# Design review: a minibinder against lambda protein D

The target was protein D, the head decoration protein that stabilizes the bacteriophage lambda capsid.

Target sequence: MAIGTSEGSSVFIGPVTAATDQATLEGLTYVEIGSVESIGEFGPQAQDVTFTPLKGPSVQHLKGAVDNGMLPIVCARDPLDAGQIALAAAAATKYEYAIKIVLADEADANDTPTTFYGRGPIFSARNNVGGANDVTKRTFNAGLNVFFEEPSEAVA

Starting minibinder, 68 residues: SRLEELRHRLRSYIKLLVMWGFPPEKNPEGIENAKEFAGSEAFRIAIRNMASVMREIKEEEKKEEENQ

Computed backbone of the complex, before any changes:
């Protein structure tokens, strides 16, 4: 089956890095973020720059700057989870950290899953204390100033 | 098992220290990061939690040995 769900996806934080290439990001040591409830929308989006030529037939669309977006990571708060500790510590600094996301979309258990690599600052570590019956949640937001996709591959 | 869970958590803390650049003699690229985090509350929490997990592992290993 080639179609997977978002369930079982994993998010990781790595060290401070200035890396601009995928190979370097792949070689870093990553810590998994535990108890992740959801990962928001991420990935490159070019801005649509439009103009209407005075003598042209129609509105023209030009590609502007690419923005890889912000990565929201919503967790059930776990003060003992090494990944959440790392994200909270990173949020207190101005540095850029390696980020890795692994989907659970491999067609065969022996295939590699789709993996994303990025680099960016951690902008926030916010708590949401709900009512008496709610799990306390923690939301982290990571910028993606560098972003690469390594597609799922069948392993021979 | 409880022991497998504890060992997994310990490995995660070890990776966290490596990510932060510890030990600095084996992680020369991480020396500036290690200096940054060595005095931090996050480092103190990680060290305390790691020590607690190590104690629980020893206790669980003793229980399994006594059940042999």
């Amino acid at each position: 089956m080639a179609i997977g769900t978002s369930e079982g996806s994993s998010v990781f934080i790595g060290p401070v890095t200035a890396a601009t290439d995928q190979a370097t990001l792949e070689g870093l040591t990553y810590v998994e973020i535990g108890s992740v409830e959801s990962i928001g929308e991420f990935g490159p989006q070019a801005q649509d720059v439009t103009f209407t030529p005075l003598k042209g037939p129609s509105v023209q669309h030009l590609k502007g700057a690419v923005d890889n977006g912000m990565l929201p990571i919503v967790c059930a708060r776990d003060p003992l989870d090494a990944g959440q500790i790392a994200l909270a510590a990173a949020a207190a600094t101005k540095y850029e950290y390696a980020i890795k996301i692994v989907l659970a979309d491999e067609a065969d258990a022996n295939d590699t899953p789709t993996t994303f690599y990025g680099r960016g600052p951690i902008f926030s570590a916010r708590n949401n204390v709900g009512g008496a019956n709610d799990v306390t949640k923690r939301t982290f937001n990571a910028g993606l100033n560098v972003f690469f996709e390594e597609p799922s591959e069948a392993v021979a | 098992s409880r022991l497998e869970e504890l060992r997994h958590r310990l490995r995660s803390y070890i990776k966290l220290l490596v990510m932060w650049g510890f030990p600095p003699e084996k992680n020369p690229e991480g020396i500036e990061n290690a200096k940054e985090f060595a005095g931090s509350e996050a480092f103190r929490i990680a060290i305390r939690n790691m020590a607690s997990v190590m104690r629980e592992i020893k206790e669980e290993e003793k229980k399994e040995e006594e059940n042999q």

The site centered on an alanine-rich target helix, Ala82 to Ala90. Around it lay the Asp78–Asp81 loop, the Ile13–Pro15 strand, the Leu28–Val31 loop, and Tyr95 and Tyr97. All structures and binding changes here were computed, not measured. Each design was made from, and compared with, the best so far, called the current lead.

## The target's loops and adjoining helix

According to the structural model, asparagine 49 to tryptophan, in binder helix 3, left binding essentially unaffected. Asparagine had only grazed the target's Pro79, Leu80 and Ile85. The indole rested against Leu80, but this hydrophobic contact brought no evident benefit and the mutation was dropped.

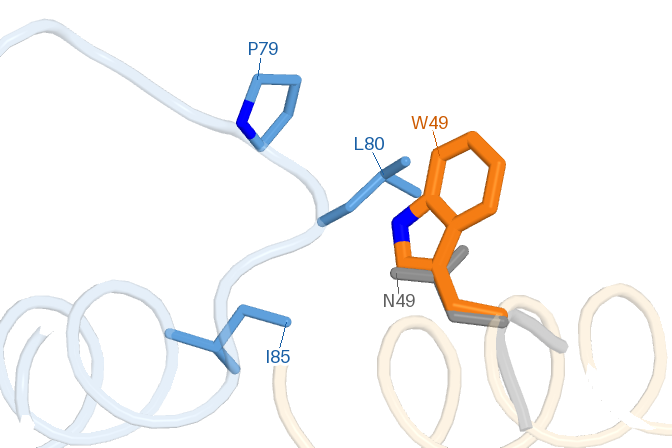
Asparagine 49 (gray) to tryptophan (orange), with target Pro79, Leu80 and Ile85 in blue. Here and below, any dashes link polar atoms that lie close in one sampled model; a bond that most other predictions lack is treated as absent in the text.

Think of lysine 15 to histidine, in binder helix 1, as neutral for predicted binding. Histidine retained the contact with target Thr29 and hydrogen-bonded to the neighboring Tyr30 backbone, while binder Met19 reached target Tyr97. Despite these additions, the lead kept lysine.

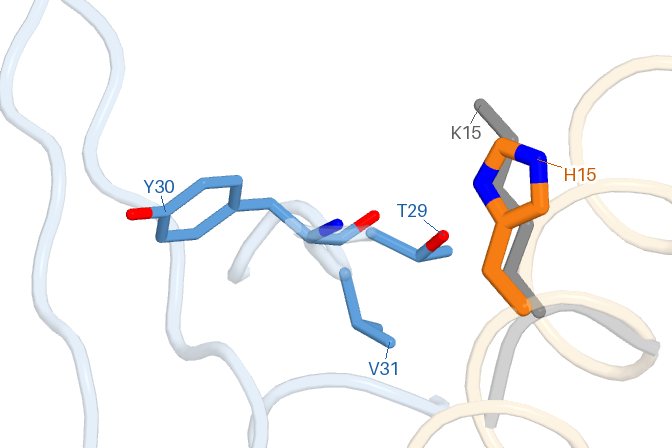
Lysine 15 to histidine, beside target Thr29, Tyr30 and Val31.

The arginine 9 to lysine design, also in helix 1, was likely to bind about as well as the current lead. Arginine had formed a salt bridge with target Asp78 and both packed against and hydrogen-bonded to target Leu80. Lysine made no lasting contact, suggesting that these interactions contributed little overall. Arginine stayed.

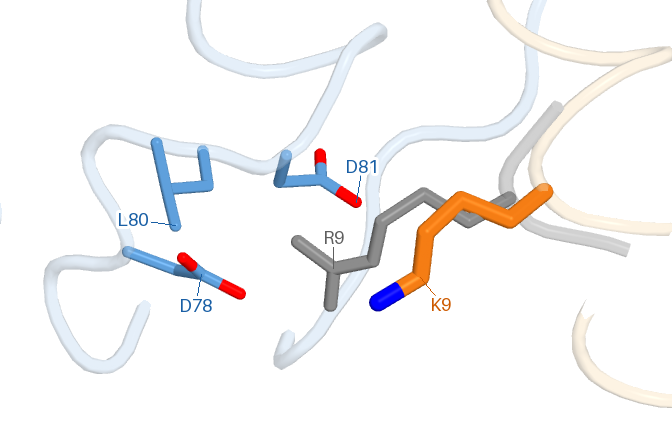
Arginine 9 to lysine, near target Asp78, Leu80 and Asp81.

In the model, glycine 30 to alanine, in binder helix 2, left binding about the same. Alanine generally suits helices better, but neither residue touched the target consistently, and the lead was unchanged.

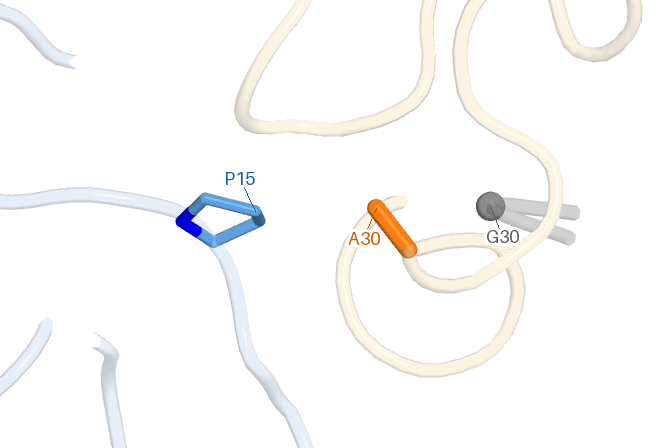
Glycine 30 to alanine, near target Pro15.

Arginine 9 to glutamate with valine 18 to threonine, both in helix 1, amounted to a predicted downgrade. The binder could not be placed reliably, so its new contacts were unknown. Glutamate may have repelled target Asp78, but threonine also added polarity where valine had met target Thr29. The pair was discarded without either effect being isolated.

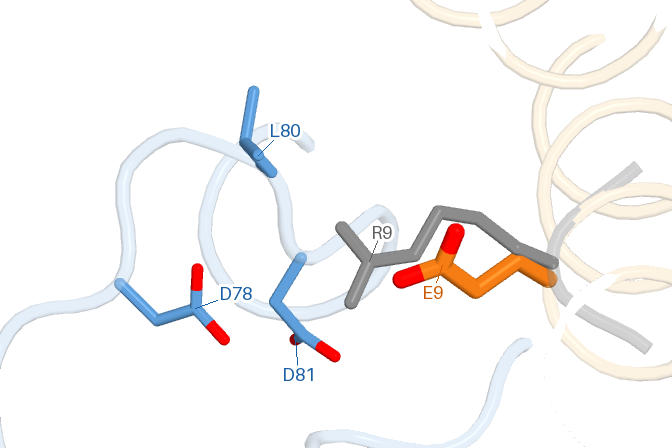
Arginine 9 to glutamate, with target Asp78, Leu80 and Asp81.

The leucine 16 to phenylalanine design was expected to bind about as avidly as the current lead. From helix 1, the ring covered target Ile85 as well as leucine's partners, Ala82 and Ala86. Binder Trp20 gained contact with target Ala89 and Tyr97, and binder Asn33 with target Tyr95. The extra bulk seemed merely tolerated, and leucine remained.

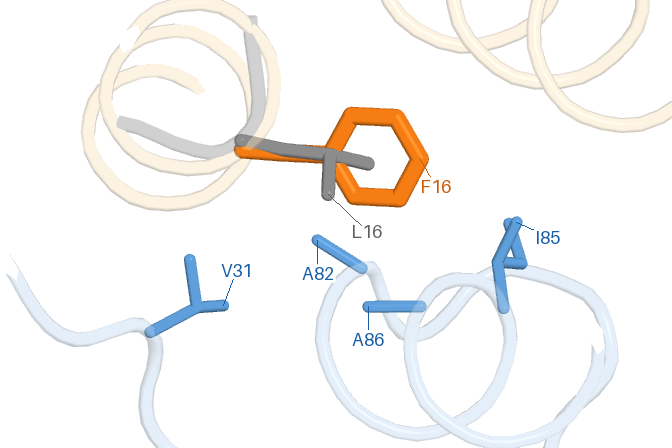
Leucine 16 to phenylalanine, with target Val31, Ala82, Ile85 and Ala86.

According to the model, arginine 9 to phenylalanine plus tyrosine 13 to tryptophan decreased binding. Binder Tyr13, a turn along from Arg9, had hydrogen-bonded to the target's Leu80 backbone and leaned on its Ala82. No dependable complex emerged, and the pair was dropped. Disturbing both links to that backbone may have been costly, as may the added bulk.

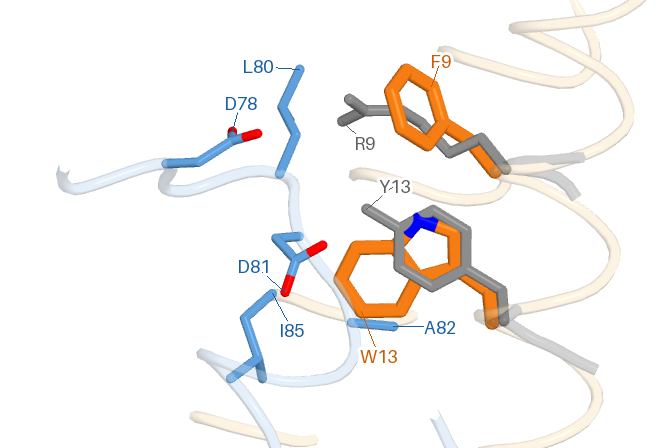
Arginine 9 to phenylalanine and tyrosine 13 to tryptophan, near target Asp78, Leu80 and Ala82.

Think of valine 18 to asparagine as a neutral mutation in the predictions. The polar side chain let go of target Thr29, and binder Met19 lost target Ile13. Neither contact appeared essential, though valine was retained.

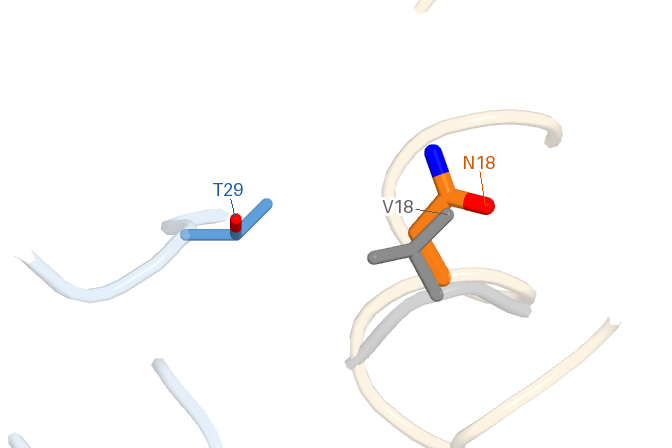
Valine 18 to asparagine, beside target Thr29.

## Along the alanine-rich helix

The tryptophan 20 to tyrosine design, altered in helix 1, was predicted to bind more avidly than the current lead. Tryptophan had lain against target Ile85. Tyrosine instead met the target's Ala86 and Tyr97 and hydrogen-bonded to its backbone at Ala86 and Ala90. Binder Leu16 also gained target Ile85, and binder Met19 gained target Tyr97. Small alanine side chains probably left the backbone accessible to a hydroxyl. This design became the lead.

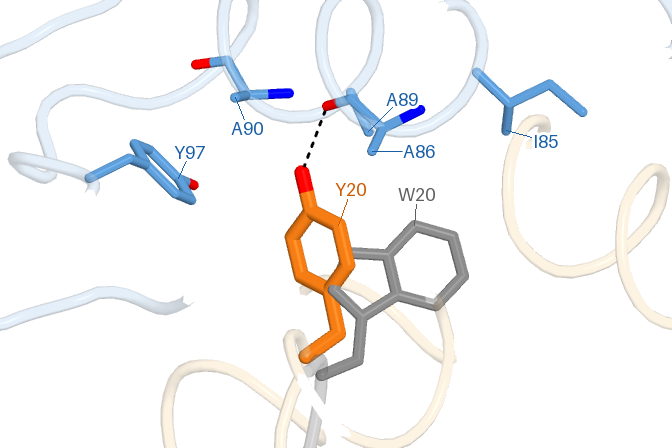
Tryptophan 20 to tyrosine, among target Ile85, Ala86, Ala89, Ala90 and Tyr97.

The model indicated that tyrosine 20 to isoleucine decreased binding. It gave no trustworthy arrangement of the complex, but a short, branched side chain presumably could neither reproduce the ring's packing nor bond to the target backbone. Tyrosine stayed.

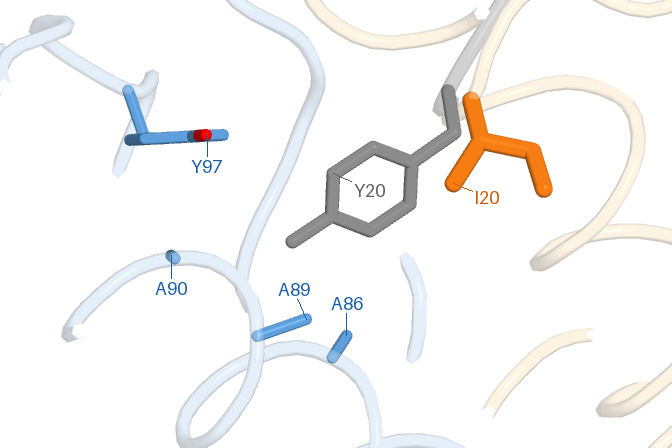
Tyrosine 20 to isoleucine, with target Ala86, Ala89, Ala90 and Tyr97.

Leucine 16 to phenylalanine with tyrosine 20 to leucine was a large downgrade to predicted binding. The binder's placement was again uncertain. Losing the phenol was a plausible cause, but phenylalanine had been tolerated only in a design carrying Trp20, so its share was unknown. Neither mutation was kept.

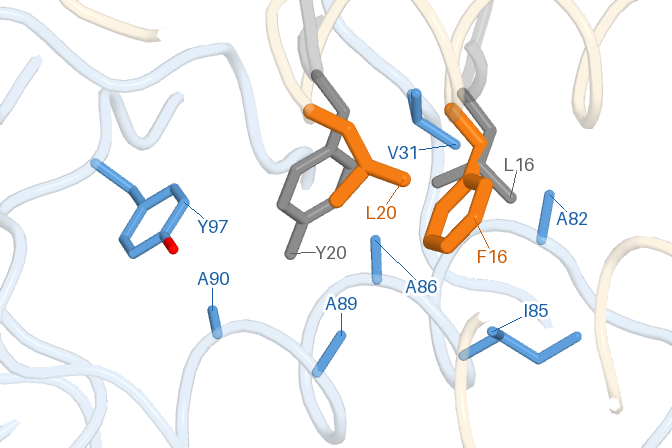
Leucine 16 to phenylalanine and tyrosine 20 to leucine, near target Ala82, Ile85, Ala86 and Tyr97.

The design combining tyrosine 13 to methionine and asparagine 49 to valine was expected to bind less avidly than the current lead. Methionine touched target Ala82 and Ile85 but gave up the hydrogen bond to the Leu80 backbone, while valine packed against Leu80. Binder Ala42 gained target Ala89, and binder Met19 lost target Tyr97. Added hydrophobic contact apparently failed to replace the polar groups, and the pair was set aside.

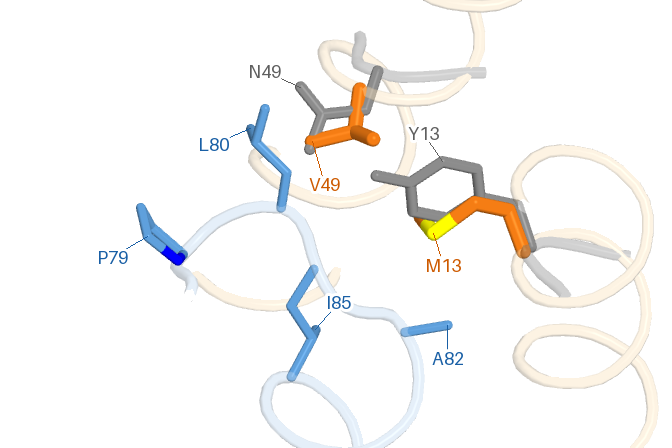
Tyrosine 13 to methionine and asparagine 49 to valine, with target Pro79, Leu80, Ala82 and Ile85.

According to the structural model, alanine 42 to glutamate, in binder helix 3, increased binding. Alanine had scarcely reached target Ile85 and Ala89, whereas glutamate lay across both and Ala88. In helix 2, binder Asn33 and Glu36 gained contact with target Tyr95, and Asn33 hydrogen-bonded to target Tyr97. With no salt bridge from the glutamate, its reach may have mattered more than its charge. Glu42 joined Tyr20 in the lead.

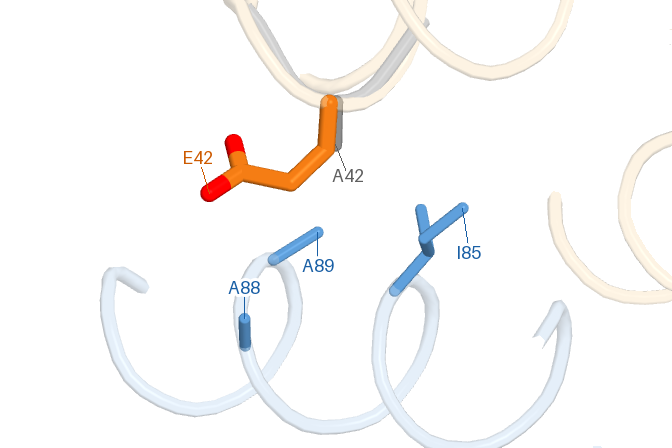
Alanine 42 to glutamate, with target Ile85, Ala88 and Ala89.

## The Thr29 loop and the helix face

Think of lysine 15 to threonine as neutral for computed binding. The shorter, branched side chain traded target Thr29 for Val31, and binder Met19 lost target Tyr97. The exchange seemed roughly even, and the lead stood.

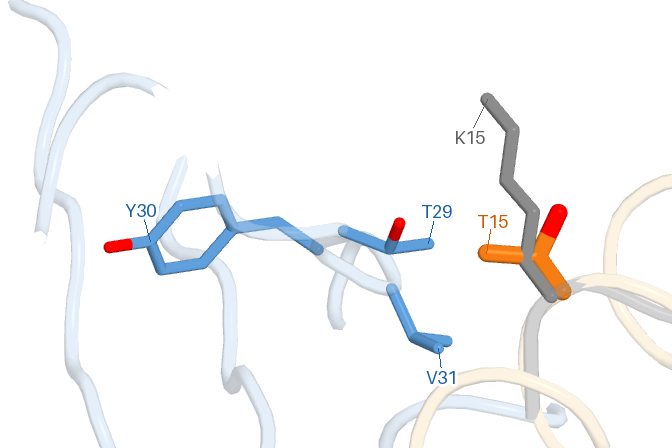
Lysine 15 to threonine, beside target Thr29, Tyr30 and Val31.

The design with tyrosine 13 to leucine and glutamate 42 to proline was predicted to bind far less avidly than the current lead. Leucine held target Ala82 without the Leu80 hydrogen bond, and proline kept only target Ala89. Binder Asn33 lost target Tyr95 and Tyr97. Gaining a salt bridge from binder Arg9 to target Asp78, and packing from binder Asn49 to target Leu80, did not compensate. Proline may have distorted helix 3, but neither mutation was tested alone, and both were discarded.

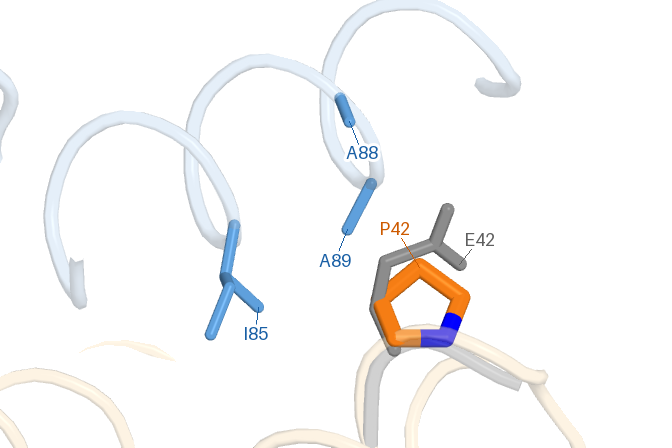
Glutamate 42 to proline, with target Ile85, Ala88 and Ala89.

In the model, lysine 15 to threonine together with glycine 30 to alanine increased binding. Threonine again met target Val31, and the alanine methyl now touched target Val16. Binder Glu29 reached target Tyr95, and binder Arg9 regained its salt bridge to target Asp78. Binder Val18 lost target Thr29, while binder Met19 lost target Ala86 and Tyr97. Each mutation had been neutral alone, although alanine was tried only on the starting design. The gain could therefore have reflected cooperation between them, or alanine suiting the newer interface. Both were kept.

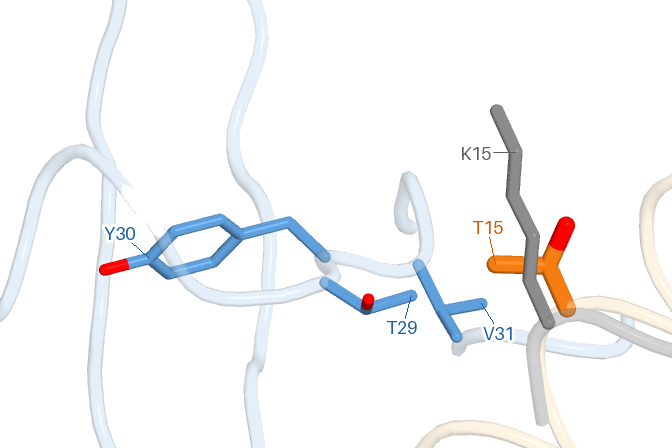
Lysine 15 to threonine, with target Thr29, Tyr30 and Val31.

## The whole interface

This last design was the best overall, with far better predicted binding than the start and a confidently modelled interface. It carried lysine 15 to threonine, tryptophan 20 to tyrosine, glycine 30 to alanine and alanine 42 to glutamate.

Final sequence: SRLEELRHRLRSYITLLVMYGFPPEKNPEAIENAKEFAGSEEFRIAIRNMASVMREIKEEEKKEEENQ

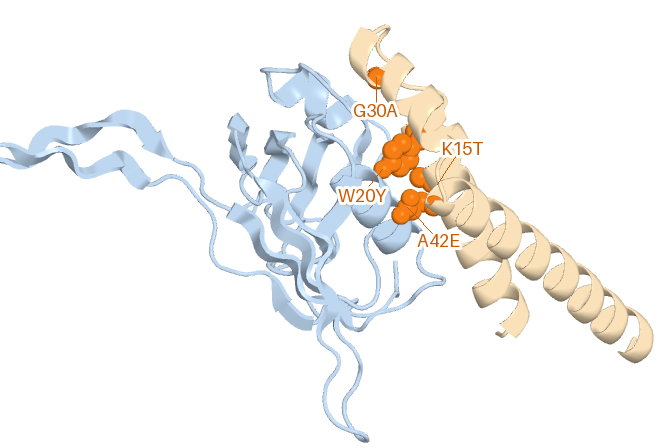
The final complex, with the target pale blue, the binder pale orange and the side chains that differ from the start as orange spheres.

The predictions favored a binder that covered the target's alanine-rich helix and hydrogen-bonded to accessible backbone. Binder position 20 did best with tyrosine, offering both a ring and a hydroxyl, and position 42 with glutamate's longer side chain. Position 16 accepted hydrophobic leucine or phenylalanine, while binder Met19, never varied, covered the target strand. Compact Thr15 and Ala30 were favored as a pair, each against a target valine. Binder Tyr13 bonded to the target's Leu80 backbone, and binder Asn33 and Glu36 engaged the target's Tyr95–Tyr97 patch.

Binder positions 9, 18 and 49 tolerated the single mutations tried, without gain. The predictions argued against aliphatic residues at position 20. More tentatively, because the evidence came from paired mutations, they disfavored replacing Tyr13, placing proline at 42, or putting an acidic or aromatic residue at 9.